The target is a nonstructural protein from a Microviridae virus. Its sequence, which may be just one domain of the protein, is: MKMKMFSVFDIKAEAFMVPWFMPAQGQAVRAFSDLVEDRNSMVGKHPGDYKLVYIGEFDDSNGEFFPGGLISLGFGTDYVPKAEVMALHKGTA

The binder is a 120-residue nanobody, and it starts as: QVQLQESGGGSVQAGGSLRLSCVASGSISNIDTIDWYRQAPGKQRELVAGIIYDGFTYYGDFVKGRFTISRDNAKNTVYLQMDSLKPEDTAVYYCAAEVREGRWDFKTYWGHGTQVTVSS

This is the structural model for those sequences.
């Protein structure tokens, strides 16, 4: 079974956070969106400073790792829920 | 077990628009995510946009509001509306689906790609 490896790049620190694995990209996207919605997390506080990155794949049947070329999955500011975006437009002068 | 068919590519002048379509068929009830990727000659593949089964959308960092991904569930089709096109957007665009095939088992299926060419 292949597992996908992801990390978060901190633009201000110019460094990647500790990576983790998910079976699918959609799961990593959802995990990152939860961080964006968590106002107590650094990502939630400063969503424009963080981006989700796909790093590669790990095959747990043989232990091989396949680098993925550091594919950006977007900045935290692009992860705002549609309903919250509509509320922001109405609440902003 | 999932087949993807892209359409809508072609040639356009800078500043123009195109809409790409990705039609999914086969065992489509277990599709978790449909994405658009692009790859230009000599460059690495990069994410353009993705849409998760619940409607959540996300975009690659170069998109900057110029592209919009959407879905029509009645037609099993995902669209990529591309506006304000630049010559740098010239690439082959691929549709990809991540499909749940077991409790912890996901597979990625790829379309054949469609060429987008933006002239200056």
């Amino acid at each position: 079974m292949k597992m996908k490896m992801f990390s978060v790049f901190d633009i201000k620190a110019e460094a990647f956070m500790v990576p983790w694995f998910m079976p699918a990209q959609g799961q990593a996207v959802r995990a990152f969106s939860d961080l964006v919605e968590d106002r107590n997390s650094m990502v939630g506080k400063h969503p424009g400073d963080y981006k989700l990155v796909y790093i590669g794949e790990f095959d747990d049947s043989n232990g091989e790792f396949f680098p993925g070329g550091l594919i950006s999955l977007g900045f935290g500011t692009d992860y705002v829920p549609k309903a919250e975006v509509m509320a922001l437009h109405k609440g902003t002068a | 077990q999932v087949q993807l068919q892209e359409s809508g590519g072609g040639s356009v002048q800078a500043g123009g628009s195109l809409r790409l379509s990705c039609v999914a068929s086969g065992s489509i009830s277990n599709i978790d995510t449909i994405d658009w990727y692009r790859q230009a000659p000599g460059k690495q593949r990069e994410l353009v946009a993705g849409i998760i089964y619940d409607g959540f959308t996300y975009y690659g960092d170069f998109v900057k509001g110029r592209f919009t991904i959407s879905r029509d569930n009645a037609k099993n089709t995902v669209y990529l509306q591309m506006d304000s096109l630049k010559p740098e957007d010239t690439a082959v665009y691929y549709c990809a689906a991540e499909v749940r095939e077991g409790r912890w088992d996901f597979k990625t299926y790829w379309g054949h790609g469609t060429q987008v060419t933006v002239s200056s």

The site centers on a target helix carrying Q25, G26, Q27, V29, R30 and S33. Around it lie loop residues P23, A24 and Y79 and strand residues K4, K51 and L73. Numbering runs sequentially along each chain rather than by an antibody scheme. Swapped residues belong to the binder and their partners to the target. Every structure here is computed, and every gain, loss or tie is likewise an estimate rather than a measurement.

Binder F56, in CDR2, rests against target V29, S33 and Y79. What does F56I do?

Prediction: Computed binding goes up. I56 lies against R30 and S33, where a compact, branched side chain may fit the helix better than a ring. The swap is kept.

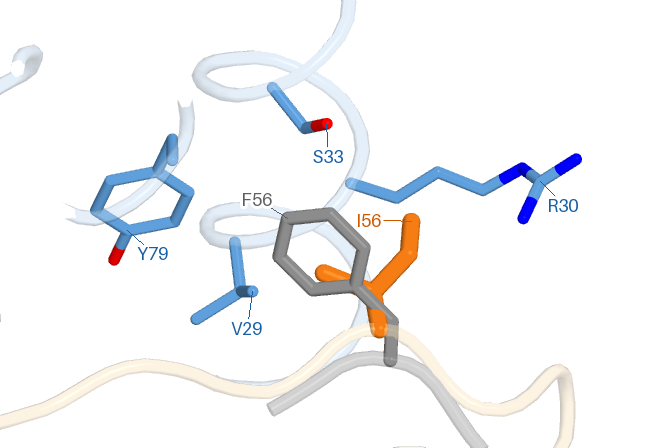
F56I near target V29, R30, S33 and Y79, with the old side chain gray, the new one orange and target residues blue. The close-ups each come from a single predicted structure, whose polar contacts are dashed; the text counts only contacts that most of the models share.

In CDR3, T108 only grazes target K4. How does T108D compare with the best design so far?

Prediction: The variant is expected to be a stronger binder. D108 forms a salt bridge with K4, which apparently outweighs the nearby negative charge of target E57 and a lost contact between binder Q44 and target G69. D108 is carried forward.

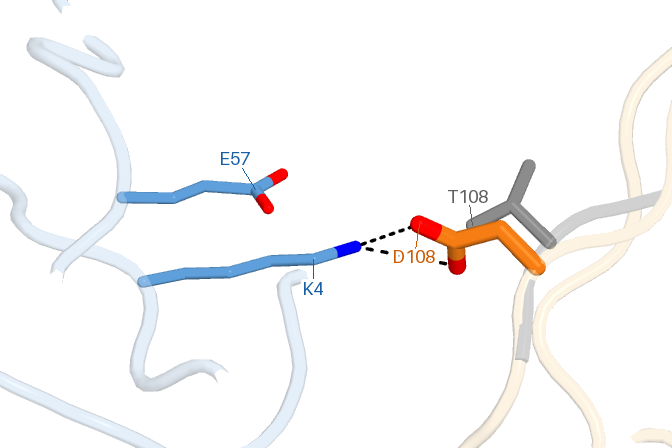
T108D with target K4 and E57.

I56 now touches target R30, S33 and Y79. What follows from I56Y?

Prediction: Computed binding goes down, so I56 stays. The tyrosine gives up R30, reaches V80 and P81, and hydrogen-bonds to E37. However, binder Y37 and Y58 lose touch with target I71 and L73, and binder D61 nears the like-charged target D78. The ring may gain its reach by shifting the rest of the interface.

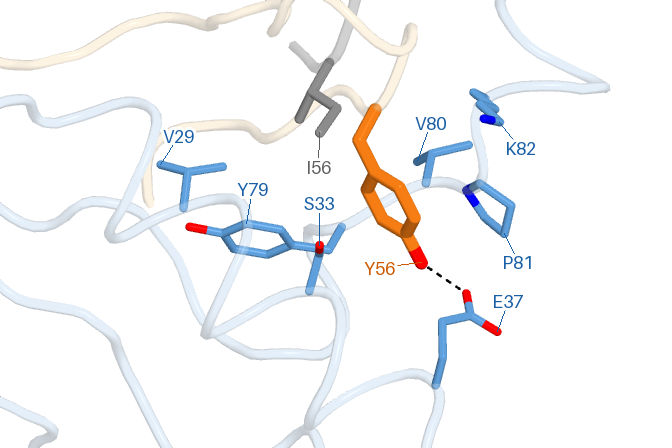
I56Y with target S33, E37, Y79, V80 and P81.

K107, in CDR3, has no lasting contact with the target. What is the effect of K107Y?

Prediction: The swap is predicted to be neutral and is not kept. Y107 finds no partner either, which probably explains the tie. A salt bridge between binder D32 and target R30 disappears at no evident cost.

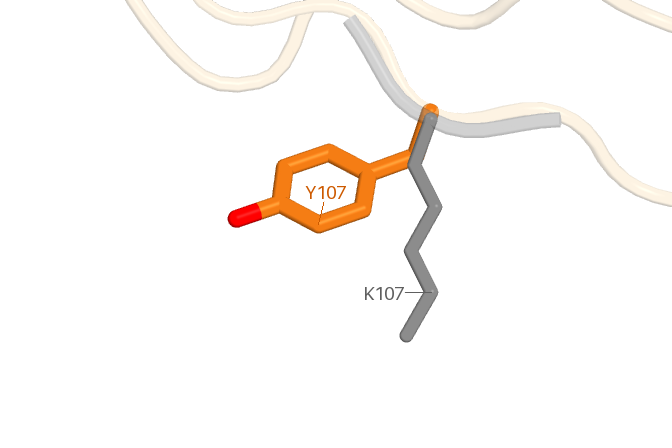
K107Y, with no target residue close enough to draw.

In CDR1, T33 brushes target G26 and D35 hydrogen-bonds to Q25. In CDR2, Y58 also bonds to Q25 while resting on V29, L73 and Y79, and Y59 pairs its backbone with G74. How does T33L/D35Y/Y58G/Y59W fare?

Prediction: Predicted binding is far weaker, and the variant cannot be placed reliably on the target. Losing both the Y58 ring and hydrogen bonds to Q25 is a plausible cause, though no swap is isolated.

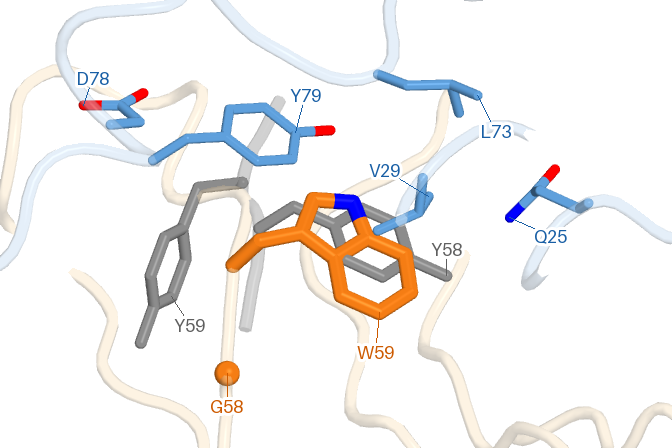
Y58G and Y59W laid onto the earlier design's pose, with target Q25, V29, L73 and Y79.

E98, in CDR3, forms a salt bridge with target K4, lies against A24 and Q25, and hydrogen-bonds to the backbone of Q25 and G26. What does E98P do?

Prediction: It is predicted to be strongly deleterious. P98 makes no lasting contact, and binder Y37 loses its bond to Q25. New contacts from binder D32 and W104 do not compensate. The first turn of a helix exposes backbone NH groups, which a carboxylate can cap and proline cannot.

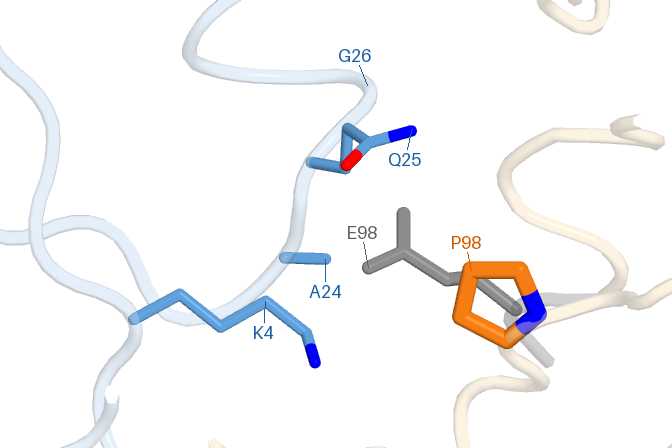
E98P with target K4, A24, Q25 and G26.

Binder D32, Y53 and I56 all meet target R30, D32 through a salt bridge, while F106 in CDR3 covers P23, A24 and Q27. What comes of D32G/Y53L/I56E/F106R?

Prediction: Computed binding drops sharply, and no dependable complex emerges. Trading nonpolar side chains for charges may be costly, especially with arginine near target K4, but the swaps cannot be judged separately.

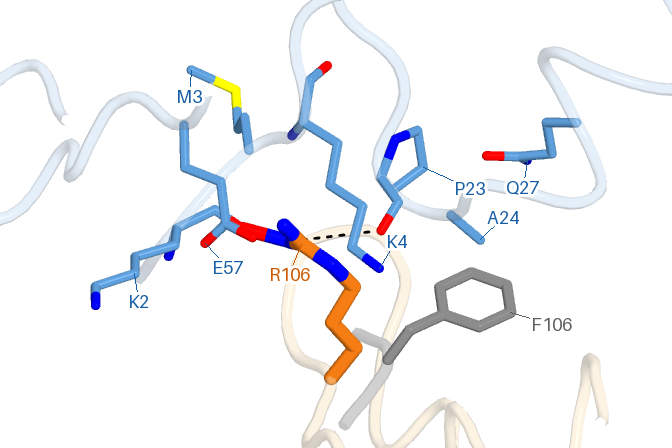
F106R with target K4, P23, A24 and Q27.

Binder I34 in CDR1 and E101 in CDR3 have no steady partners. Y53, in CDR2, leans on target R30, and F106 on P23, A24 and Q27. How does I34V/Y53W/E101Q/F106Y compare?

Prediction: Predicted binding is stronger. W53 spreads across G26, Q27 and R30, and Y106 retains P23 and A24 while hydrogen-bonding to Q27. V34 and Q101 still lack partners, and binder D32 loses its salt bridge. The aromatic swaps offer the likeliest explanation, but the credit belongs to the set, and all four are kept.

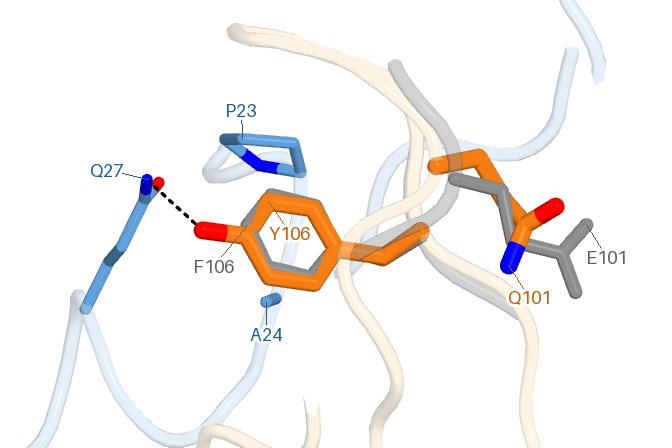
F106Y and E101Q with target P23, A24 and Q27.

Y58 and E98 both hydrogen-bond to target Q25, Y59 skims L73 and G74, and W104 in CDR3 touches P23. What happens with Y58F/Y59W/E98M/W104F?

Prediction: The variant is expected to be a much weaker binder. F58 and M98 stay against the target but lose their hydrogen bonds, and M98 cannot form the salt bridge with K4. W59 pairs its backbone with G74, while F104 only grazes M1. The pattern suggests that nonpolar contact cannot replace the polar network around Q25.

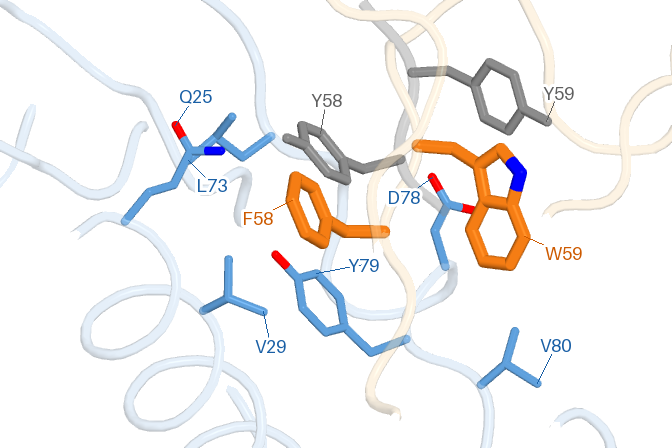
Y58F and Y59W with target Q25, V29, L73 and Y79.

I52, in CDR2, sits against G26, V29 and R30 on the target helix. What does I52A do to the best design so far?

Prediction: Computed binding goes down. A52 no longer holds contact with the helix, and neighboring binder W53 loses G26 and Q27. Isoleucine probably both fills the space beside the target's glycine and supports the tryptophan.

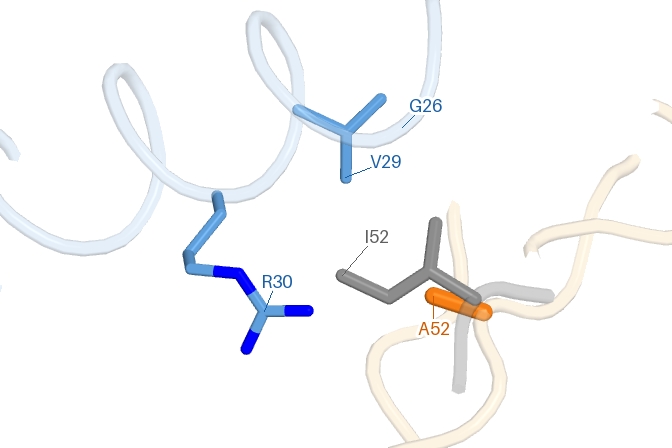
I52A with target G26, V29 and R30.

Asparagine is closer in size to that isoleucine, but polar. How does I52N fare against the same helix residues?

Prediction: This swap is also predicted to be deleterious. N52 makes only glancing contact with G26, V29 and R30, although binder I56 picks up V29. Together with the alanine result, this suggests a need for both bulk and nonpolar character.

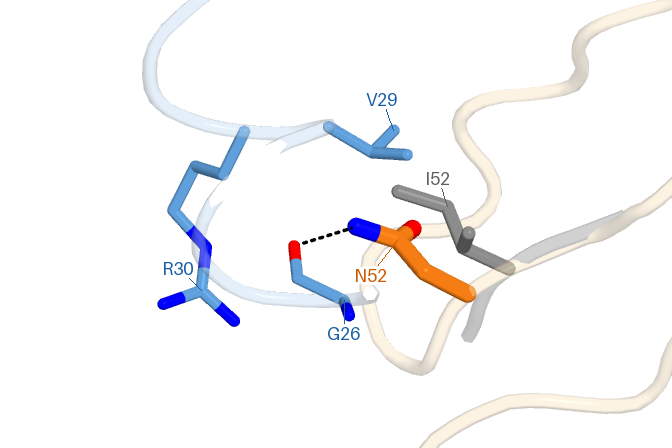
I52N with target G26, V29 and R30.

Binder T33 brushes target G26, W104 touches P23, and E98 and D108 both pair with K4. What is the result of T33G/E98N/W104E/D108P?

Prediction: Predicted binding is much weaker. E104 still touches P23, but G33 and P108 have no steady partners and N98 only skims A24 and Q25. Binder W53 and Y106 also lose their respective contact and hydrogen bond with Q27. Removing both acidic partners of K4 probably contributes.

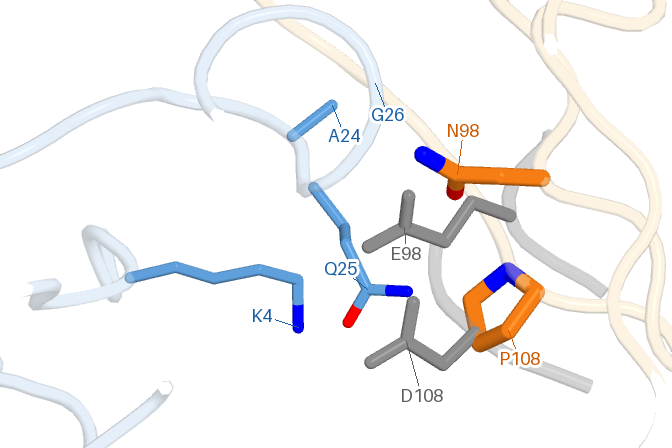
E98N and D108P with target K4, A24, Q25 and G26.

D54 in CDR2 and D108 form salt bridges with target R30 and K4, respectively. T33 lies by G26, and Y58 spans Q25, V29, L73 and Y79. What about T33V/D54T/Y58G/D108W?

Prediction: Computed binding falls steeply, with no trustworthy placement on the target. The salt bridge partners and the Y58 ring vanish together, so their separate costs are unknown.

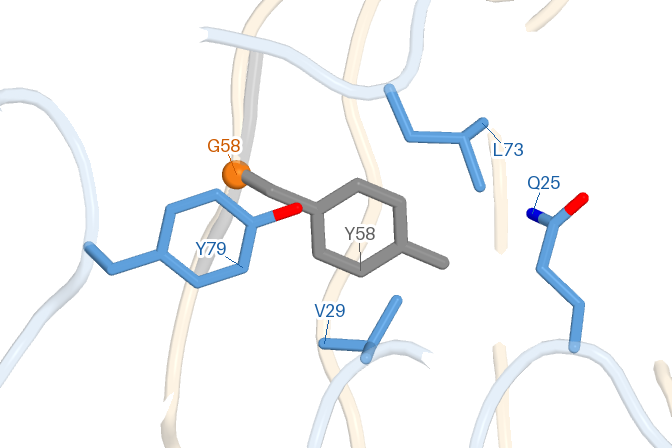
Y58G laid onto the earlier design's pose, with target Q25, V29, L73 and Y79.

Y58 uses its hydroxyl to bond to target Q25 and its ring to cover V29, L73 and Y79. What does Y58T, with a hydroxyl on a shorter side chain, do alone?

Prediction: It is predicted to be highly deleterious. T58 retains V29 and Y79 but loses L73 and the bond to Q25. The hydroxyl apparently needs tyrosine's length to reach its partner.

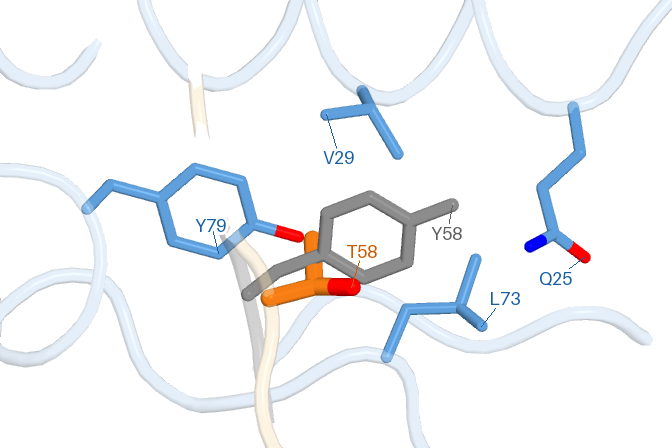
Y58T with target Q25, V29, L73 and Y79.

E98 links target K4 with the backbone of Q25 and G26. How does E98H compare?

Prediction: The variant is expected to be a far weaker binder. H98 only brushes K4 and Q25, without the salt bridge or backbone bonds. Histidine is polar but lacks the negative charge that seems to suit both the lysine and the start of the helix.

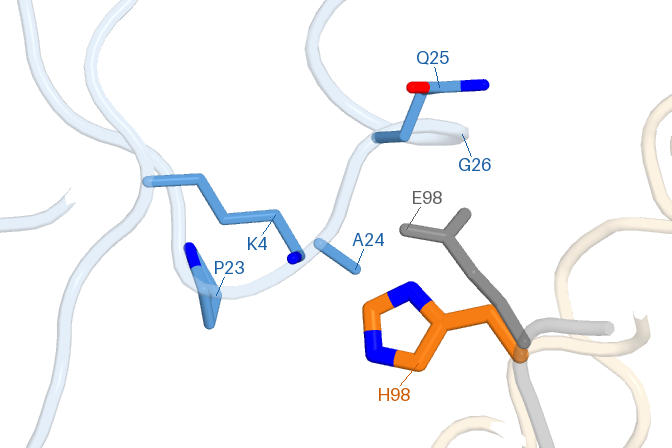
E98H with target K4, A24, Q25 and G26.

T33 lies by target G26, I56 touches R30, S33 and Y79, and Y58 and Y106 hydrogen-bond to Q25 and Q27, respectively. What follows from T33R/I56Y/Y58D/Y106F?

Prediction: Computed binding goes down greatly, and the arrangement of the complex is uncertain. I56Y was unfavorable alone, and D58 would put a charge where a ring met nonpolar surface. Either could contribute, as could the other swaps.

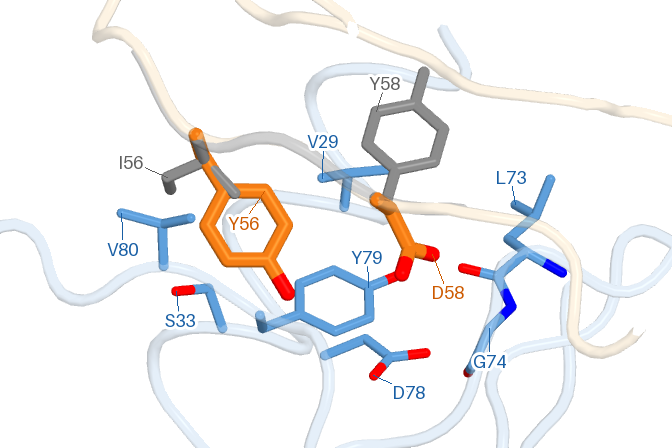
I56Y and Y58D laid onto the earlier design's pose, with target V29, S33, L73 and Y79.

D108 pairs with target K4 but also sits near the negative E57. What is the net effect of D108Y?

Prediction: Predicted binding is weaker. Y108 merely grazes Q25, and binder E98 loses its own salt bridge with K4. As the comparison with threonine also suggested, attraction to K4 seems worth more than avoiding E57.

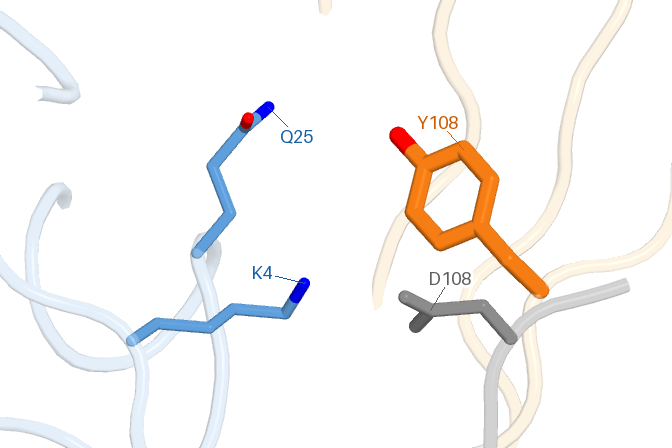
D108Y with target K4 and Q25.

Y106 rests on target P23 and A24 and hydrogen-bonds to Q27. What does Y106L do?

Prediction: Computed binding goes down. L106 keeps P23 and A24 but cannot bond to Q27. The cost may come from the missing hydroxyl, the missing ring or both.

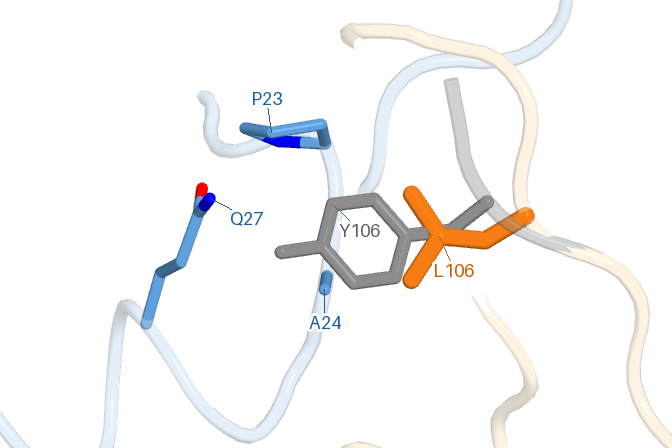
Y106L with target P23, A24 and Q27.

T33, in CDR1, makes only faint contact with target G26. How does T33I fare?

Prediction: It is predicted to be strongly deleterious. I33 lightly touches Q25 and G26, and binder Q44 gains a hydrogen bond to the backbone of target G69. These contacts do not explain so large a loss.

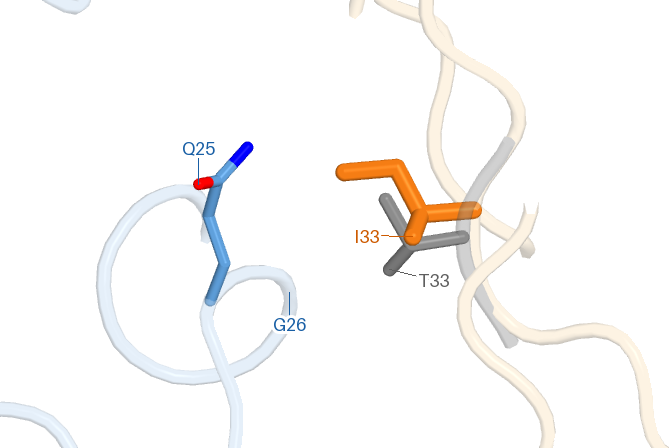
T33I with target Q25 and G26.

The best design overall carries I34V/Y53W/F56I/E101Q/F106Y/T108D. It is expected to be a far stronger binder than the start, and its interface is modelled with confidence. Its sequence is: QVQLQESGGGSVQAGGSLRLSCVASGSISNIDTVDWYRQAPGKQRELVAGIIWDGITYYGDFVKGRFTISRDNAKNTVYLQMDSLKPEDTAVYYCAAEVRQGRWDYKDYWGHGTQVTVSS

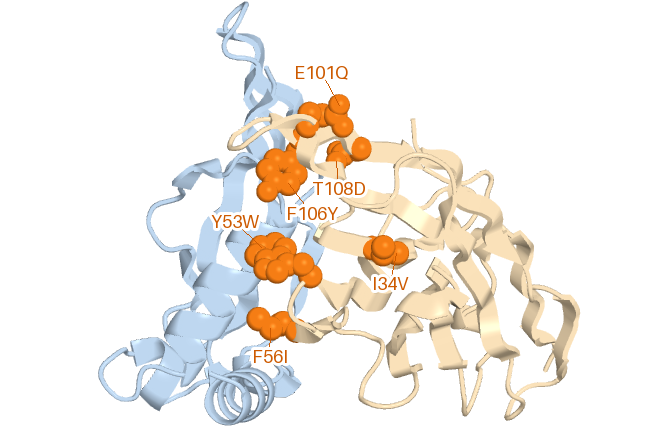
The whole final complex, with the target pale blue, the binder pale orange and side chains that differ from the start as orange spheres.

The predictions favor a binder that surrounds the start of the target helix with well-placed polar groups. Binder E98 and Y58 matter greatly: glutamate to cap the backbone and pair with target K4, tyrosine to reach target Q25 while covering V29, L73 and Y79. Binder D108 adds a favored negative charge beside K4. Binder D35 and Y37 also bond to Q25, and D54 and D61 pair with target R30 and K51, though none of these four is tested alone.

Along the helix, the predictions favor isoleucine at binder positions 52 and 56 and tyrosine over leucine at 106, with tryptophan at 53 supported only as part of a set. They argue against small or polar residues at 52, aromatic rings at 56, shortening Y58, and removing the acids at 98 and 108. Binder T33 is also best left alone, since every variant that alters it is predicted to bind far more weakly despite its faint contact with the target.